Shaping a minibinder against FlbT

The starting design is a helical minibinder of 77 residues, modelled with its second and third helices lying against a mostly helical patch on its target, the FlbT protein from Salipiger. All structures and binding outcomes here are computational predictions, not measurements.

Target sequence: MPLKLTLNQGERLVVNGCVMMNHGKRASITIENQADVLRGNELMEPADATTPLRKICYDVQTALIDARQREALVPDIVKRLGKQAAILGGSAQAEIFEAANNISIGNFYRALKAVDKARRIEEDHR

Starting design: QEEEEEEEEEEEEEELRERFEEYSDEELERKARRIIRHLKKAKFKSDKQRKIMERVVLYAIDEIKELASERKKKEKR

Modelled complex:
């Protein structure tokens, strides 16, 4: 399925773990086949990784982007997902197990989406 | 066949029951059981996938036990 998107100057895009930046004018691009895509506003910066769930998001993001770190990160991510599953309830807990399931099949893109949902649920307080 | 599956299920259930003997709170036991149910309902295509999910569940159970222990220390003091 083609994905059409617009990148402003300086905006980043991650495609299948490859990080790109538009240095030029606003441009329109099409990703013509299946790919795992993260827009710049979906990327977590290290400075924003301030809570346990945000730190997990950042590490799953790193595992997605950097294949060299991936195998080394998984055991620690799994441990911290387990700890969150004990603390969280409801739909946030369900998203933690969804993230773990996706890590188990090597789908770090879907794992990131799931743990980010858990984070959003917990950061919403009404 | 069906008897083998029932024997495996009984062994898994007994092993899980032994892990929870350390819990003094029925609520924590129910929470741990719910977490373990996620593992029992999951379908895995490989042992690697199963082992990762088992580790997540075991870490969750360990955290529940730690939280219960901390509560009892606080209540005692």

The binder's third helix supplies most of the interface. Its Gln49, Ile52 and Met53 meet the target between Ala100 and Ile105, and its Val56 sits among target Val78, Phe97 and Ala100. Further along, binder Tyr59, Ala60, Glu63 and Ile64 follow the target helix from Val78 to Ala86. On the binder's second helix, Ile35 and His38 lean on target Phe97, while Lys31 hydrogen-bonds to the backbone of target Ala86. Each step makes one or two replacements in the current lead, meaning the best binder so far.

What does Tyr59→Gln + Ile64→Val do? The modelled interface deteriorates. Tyr59 normally lies across target Val78, Lys79 and Gly82, and Ile64 touches target Ala86. Both replacements remove nonpolar surface, a plausible cost, but the variant cannot be placed reliably on the target and neither replacement can be singled out. The starting design stays.

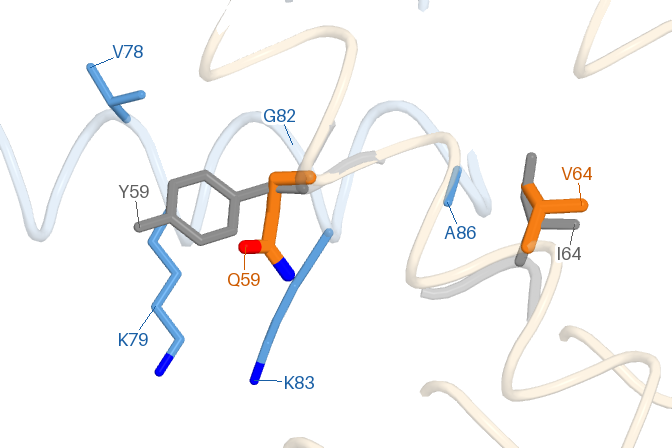
Tyr59→Gln + Ile64→Val near target Val78, Lys79, Gly82 and Ala86, with old side chains in gray, new ones in orange and target residues in blue. Each close-up shows one of several predicted models, with close polar atoms joined by dashes; only those that persist from model to model count as bonds in the text.

How does Ile52→Leu + Ala60→Leu fare? It is predicted to bind far worse and is dropped. In the lead, Ile52 meets target Ser104 and Ala60 faces target Gly82. Glycine has no side chain, so a neighbouring helix can approach closely, perhaps too closely for leucine at 60. That remains an inference, since two residues change and the model finds no dependable arrangement.

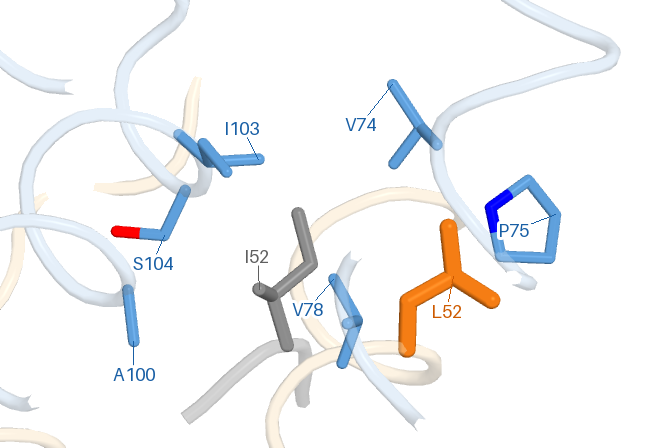
Ile52→Leu near target Val78, Ala100, Ile103 and Ser104.

What follows from Ile64→Asp? The predicted effect is strongly negative, and the lead keeps Ile64. Isoleucine offers a nonpolar partner to the methyl group of target Ala86. Aspartate's contacts are uncertain, but it would bring a charge that alanine cannot balance, and it is also a poor helix former.

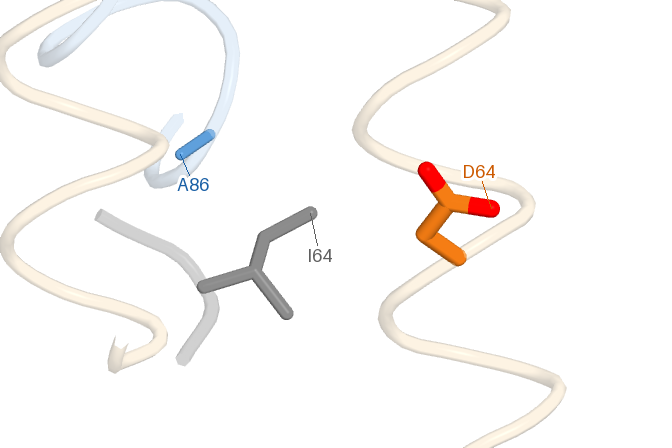
Ile64→Asp beside target Ala86, with the variant overlaid on the earlier design's pose.

And Ala60→Val? The modelled interface deteriorates sharply, leaving no trustworthy placement of the binder. This single replacement shows that the position facing target Gly82 is sensitive in its own right. Valine branches right next to the backbone and probably crowds the two helices. Alanine stays.

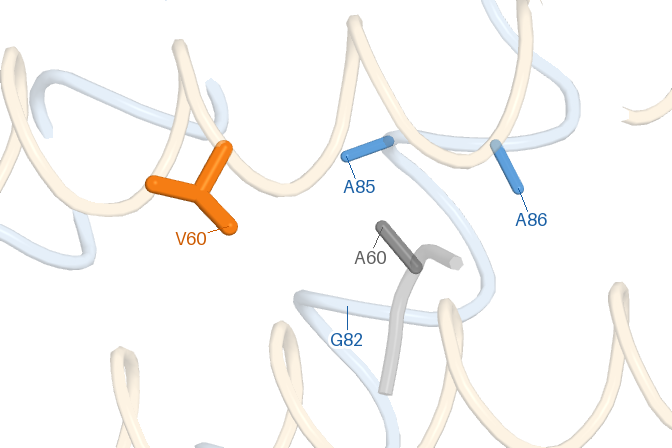
Ala60→Val near target Gly82, Ala85 and Ala86, with the variant overlaid on the earlier design's pose.

What happens with His38→Arg? The design is predicted to bind better, and it becomes the current lead. Both side chains rest against target Phe97, so the contacts alone do not explain the gain. Arginine's long chain and flat, positively charged tip may suit the aromatic ring better.

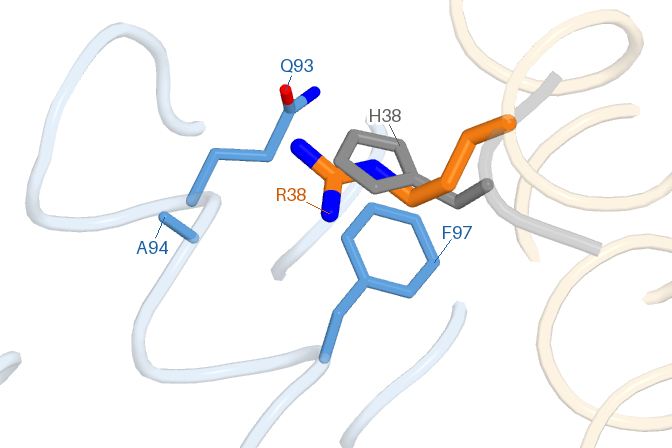
His38→Arg near target Gln93, Ala94 and Phe97.

Does Val57→Ala change anything? Predicted binding is about the same. Either residue only grazes target Phe97. New contacts appear elsewhere, from binder Arg19, Ile52 and Val56 to target Glu122, Ala100 and Leu81 respectively, but they bring no net benefit and Val57 is retained.

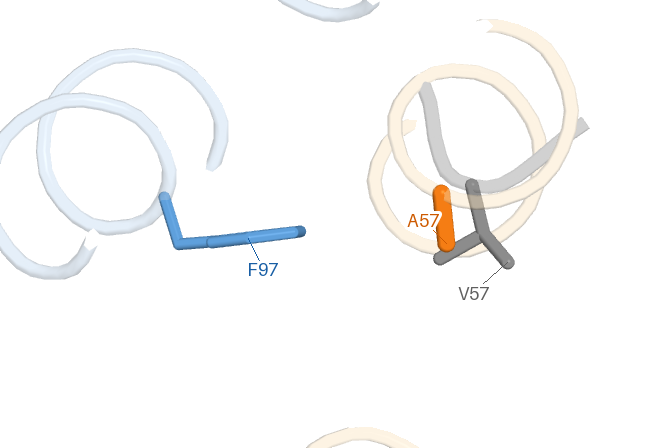
Val57→Ala beside target Phe97.

How does Ala60→Met turn out? Its predicted effect is negative, so it is set aside. Methionine reaches beyond target Gly82 to Ala85, Ala86 and Phe97, while binder Lys31 loses its packing against target Ala86 and a hydrogen bond to the backbone of target Leu88. The added bulk seems to gain contacts at a neighbour's expense.

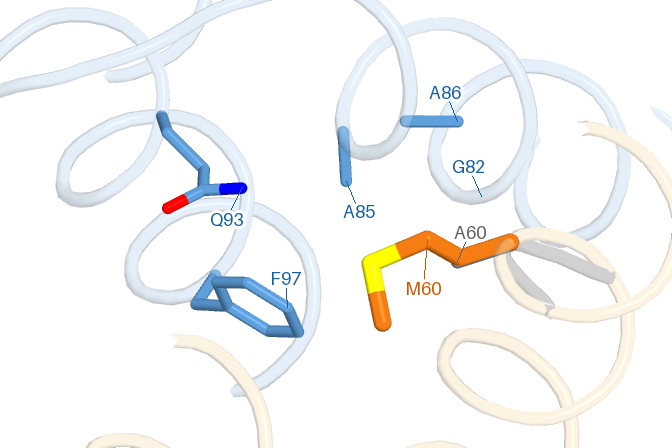
Ala60→Met among target Gly82, Ala85, Ala86 and Phe97.

What comes of Ala60→Glu + Glu63→Pro? This pair is predicted to bind much worse and is discarded. The lead's Ala60 meets target Gly82 and its Glu63 lies against target Lys83 and Ala86, whereas the variant has no well-defined position. Glutamate would put bulk and charge into a tight space, and proline tends to break helices. Either could be responsible.

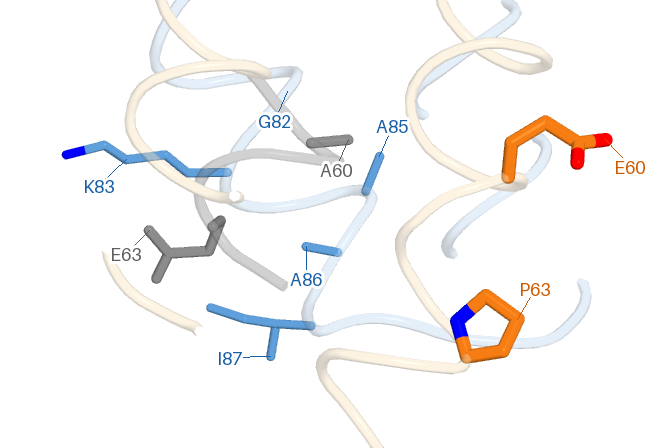
Ala60→Glu + Glu63→Pro near target Gly82, Lys83 and Ala86, with the variant overlaid on the earlier design's pose.

What about Ala42→Met? The modelled interface improves, and Met42 joins Arg38 in the current lead. Alanine at this binder loop position makes no lasting contact with the target, while methionine just reaches target Asn101. The longer, flexible chain may extend the edge of the interface, though so light a touch is only a partial explanation.

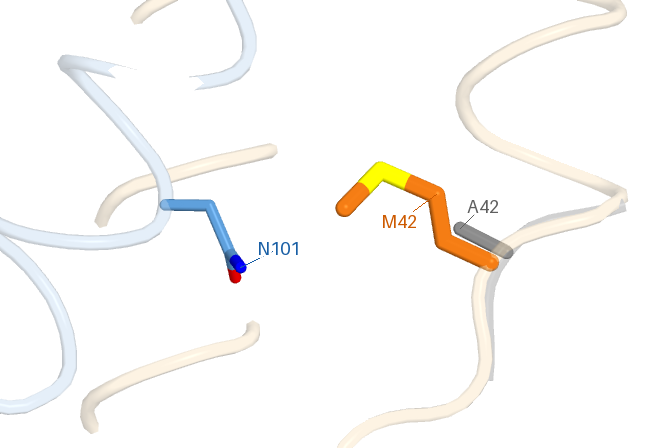
Ala42→Met beside target Asn101.

Where does Ile35→Glu + Glu63→Arg take the design? The predicted effect is large and negative, and neither replacement is kept. Position 35 still meets target Phe97, and position 63 still meets target Lys83 and Ala86. However, an acid now faces an aromatic ring and a positive charge sits beside a lysine, and either mismatch could contribute. Binder Lys31, Gln49 and Val56 also lose their packing against target Ala86, Ile105 and Ala100, respectively.

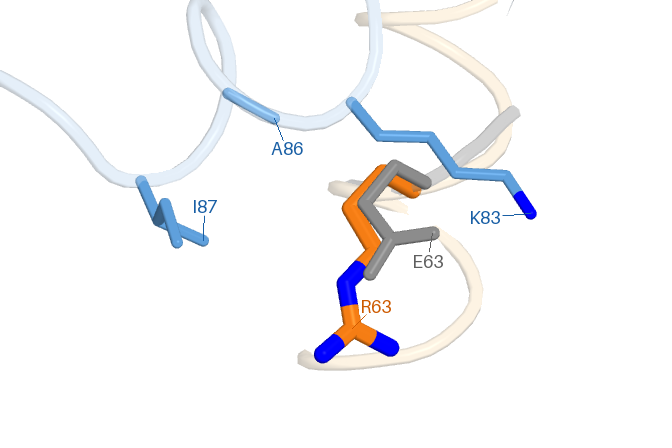
Glu63→Arg near target Lys83, Ala86 and Ile87.

What is the effect of Ile52→Thr? The prediction hardly moves, so Ile52 stays. The smaller, more polar threonine still touches target Ser104. Binder Met53 gains target Phe97, while binder Gln49 loses target Ile105 and binder Val56 loses target Val78 and Ala100. The interface appears able to absorb this rearrangement.

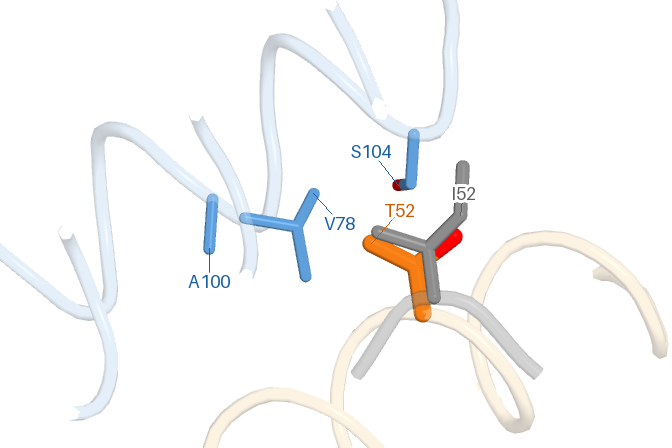
Ile52→Thr near target Val78, Ala100 and Ser104.

How does the design respond to Leu16→Val + Val56→Leu? It is predicted to bind better, and both replacements enter the current lead. Position 16, on the binder's first helix, has no consistent target contact before or after. Leu56 keeps target Phe97 and Ala100 and trades Val78 for Leu81 and Gly82. Binder Arg38 gains a hydrogen bond to target Gln93 and a contact with Ala94, and binder Met42 settles against target Asn101, although Lys31 loses its packing against target Ala86. Leucine may fill the space between the target helices more fully, but neither replacement is tested alone.

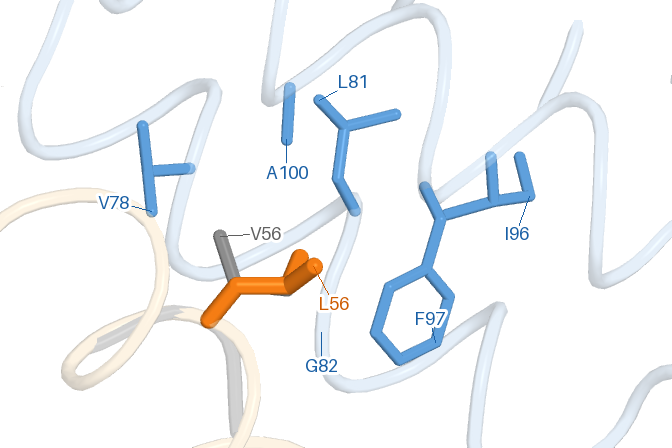
Val56→Leu among target Val78, Leu81, Gly82, Phe97 and Ala100.

What does Leu39→Ala bring? The modelled interface deteriorates, and leucine is retained. Leu39, on the second helix, only brushes target Phe97, and alanine loses even that. Binder Lys31 also loses its hydrogen bond to target Ala86, while Met42 and Gln49 part from target Asn101 and Ile105. Leucine may therefore help hold other binder residues in place.

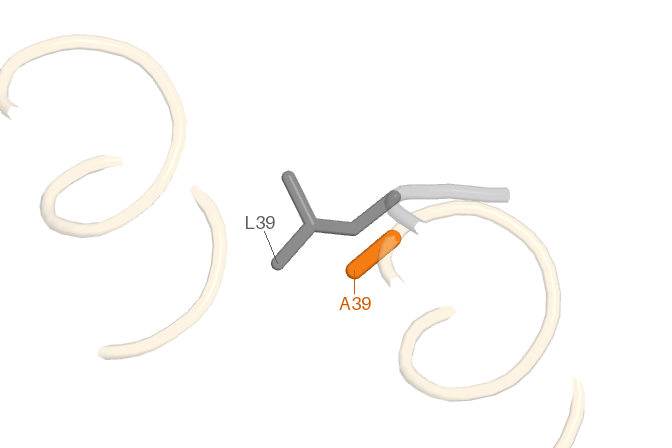
Leu39→Ala, with no target residue near enough to be drawn.

And what of Ala60→Gly? The predicted effect is roughly neutral, so the lead stands. Alanine's snug contact with target Gly82 gives way to faint ones with Gly82, Lys83 and Ala86. Binder Ile35 picks up target Ala85, while Lys31 loses its hydrogen bond to target Ala86. This position seems to tolerate shrinking more readily than growing.

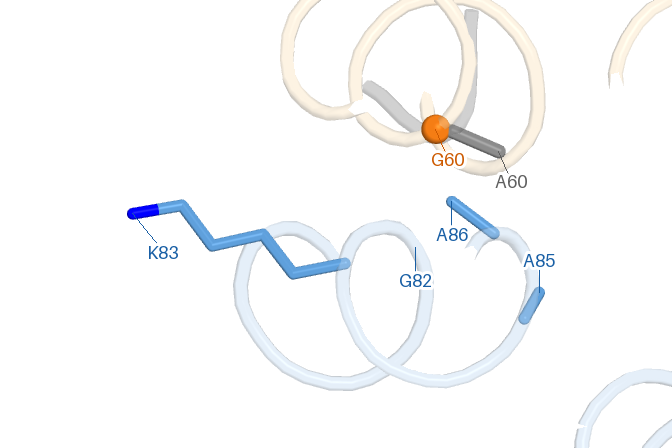
Ala60→Gly near target Gly82, Lys83, Ala85 and Ala86.

How does Tyr59→His compare? It is predicted to bind about as well, and Tyr59 stays. Histidine keeps target Val78 and Lys79 but gives up Gly82, and binder Lys31 regains its packing against target Ala86. A smaller ring apparently covers enough of this surface.

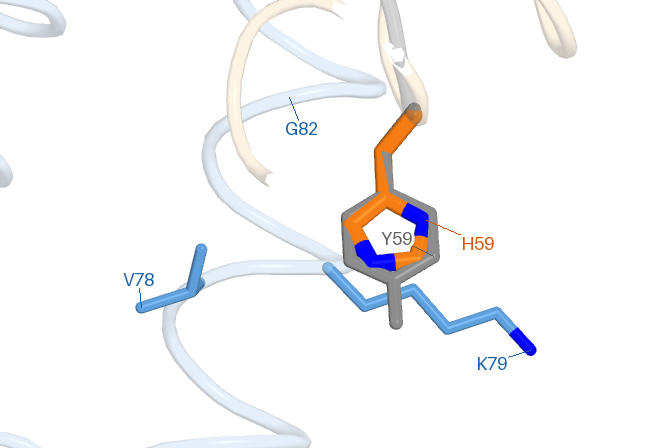
Tyr59→His beside target Val78, Lys79 and Gly82.

What does Ala60→Met do now that the lead carries Val16, Met42 and Leu56? Again the design is predicted to bind worse, and alanine remains. Methionine once more spreads from target Gly82 onto Ala85, Ala86 and Phe97. This time binder Arg38 loses target Ala94 and binder Ile64 loses target Ala86, which again suggests crowding.

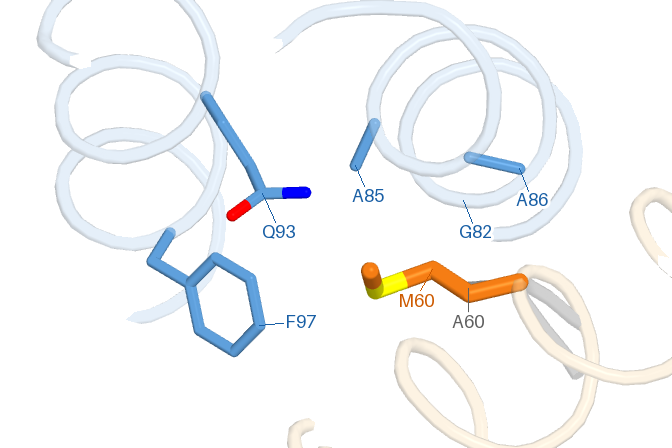
Ala60→Met near target Gly82, Ala85, Ala86, Gln93 and Phe97.

What results from Arg34→Ser? The modelled interface is about as good as before, and the replacement is not adopted. Both residues at this second-helix position make only glancing contact with target Gln93. Binder Lys31 loses its hydrogen bond to target Ala86 without an evident cost.

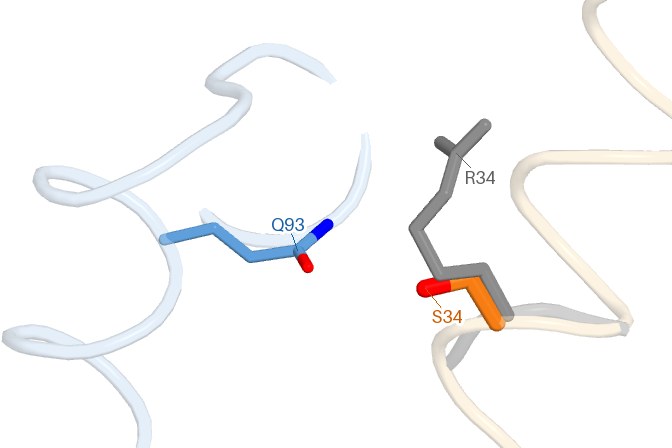
Arg34→Ser beside target Gln93.

The best design overall carries Leu16→Val + His38→Arg + Ala42→Met + Val56→Leu. It is predicted to bind far better than the starting design, and its interface is modelled with confidence.

Final design: QEEEEEEEEEEEEEEVRERFEEYSDEELERKARRIIRRLKKMKFKSDKQRKIMERLVLYAIDEIKELASERKKKEKR

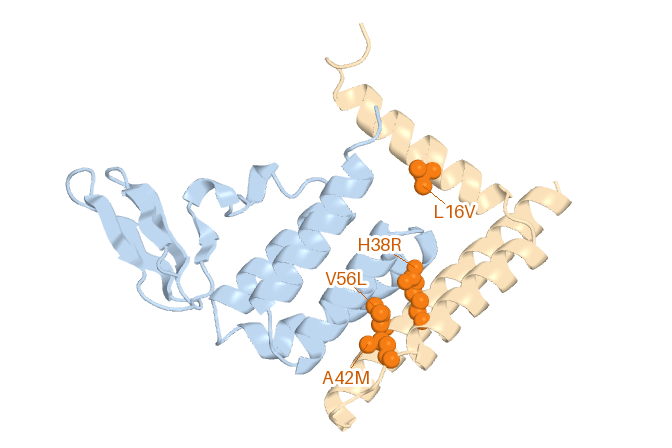
The whole final complex, with the target in pale blue, the binder in pale orange and the side chains that differ from the start as orange spheres.

Against this target, the predictions favor a nonpolar centre around target Phe97 and Ala100, supplied by binder Met53 and Leu56, with the caveat that Leu56 arrives as part of a pair. They favor arginine at binder position 38, lying on target Phe97 and hydrogen-bonding to Gln93, methionine at 42, reaching target Asn101, and leucine at 39 as likely support. Binder Gln49 and Ile52 hold one end of the site near target Ser104, and Lys31, Glu63 and a nonpolar Ile64 hold the other at target Ala86. Either tyrosine or histidine serves at 59, and positions 34, 52 and 57 accept the smaller residues tried.

The clearest predicted preference is for alanine or glycine at binder position 60, opposite target Gly82, since every variant with a larger residue there fares worse. The predictions also argue against aspartate at 64 and, on the weaker evidence of paired replacements, against glutamate at 35 and proline or arginine at 63.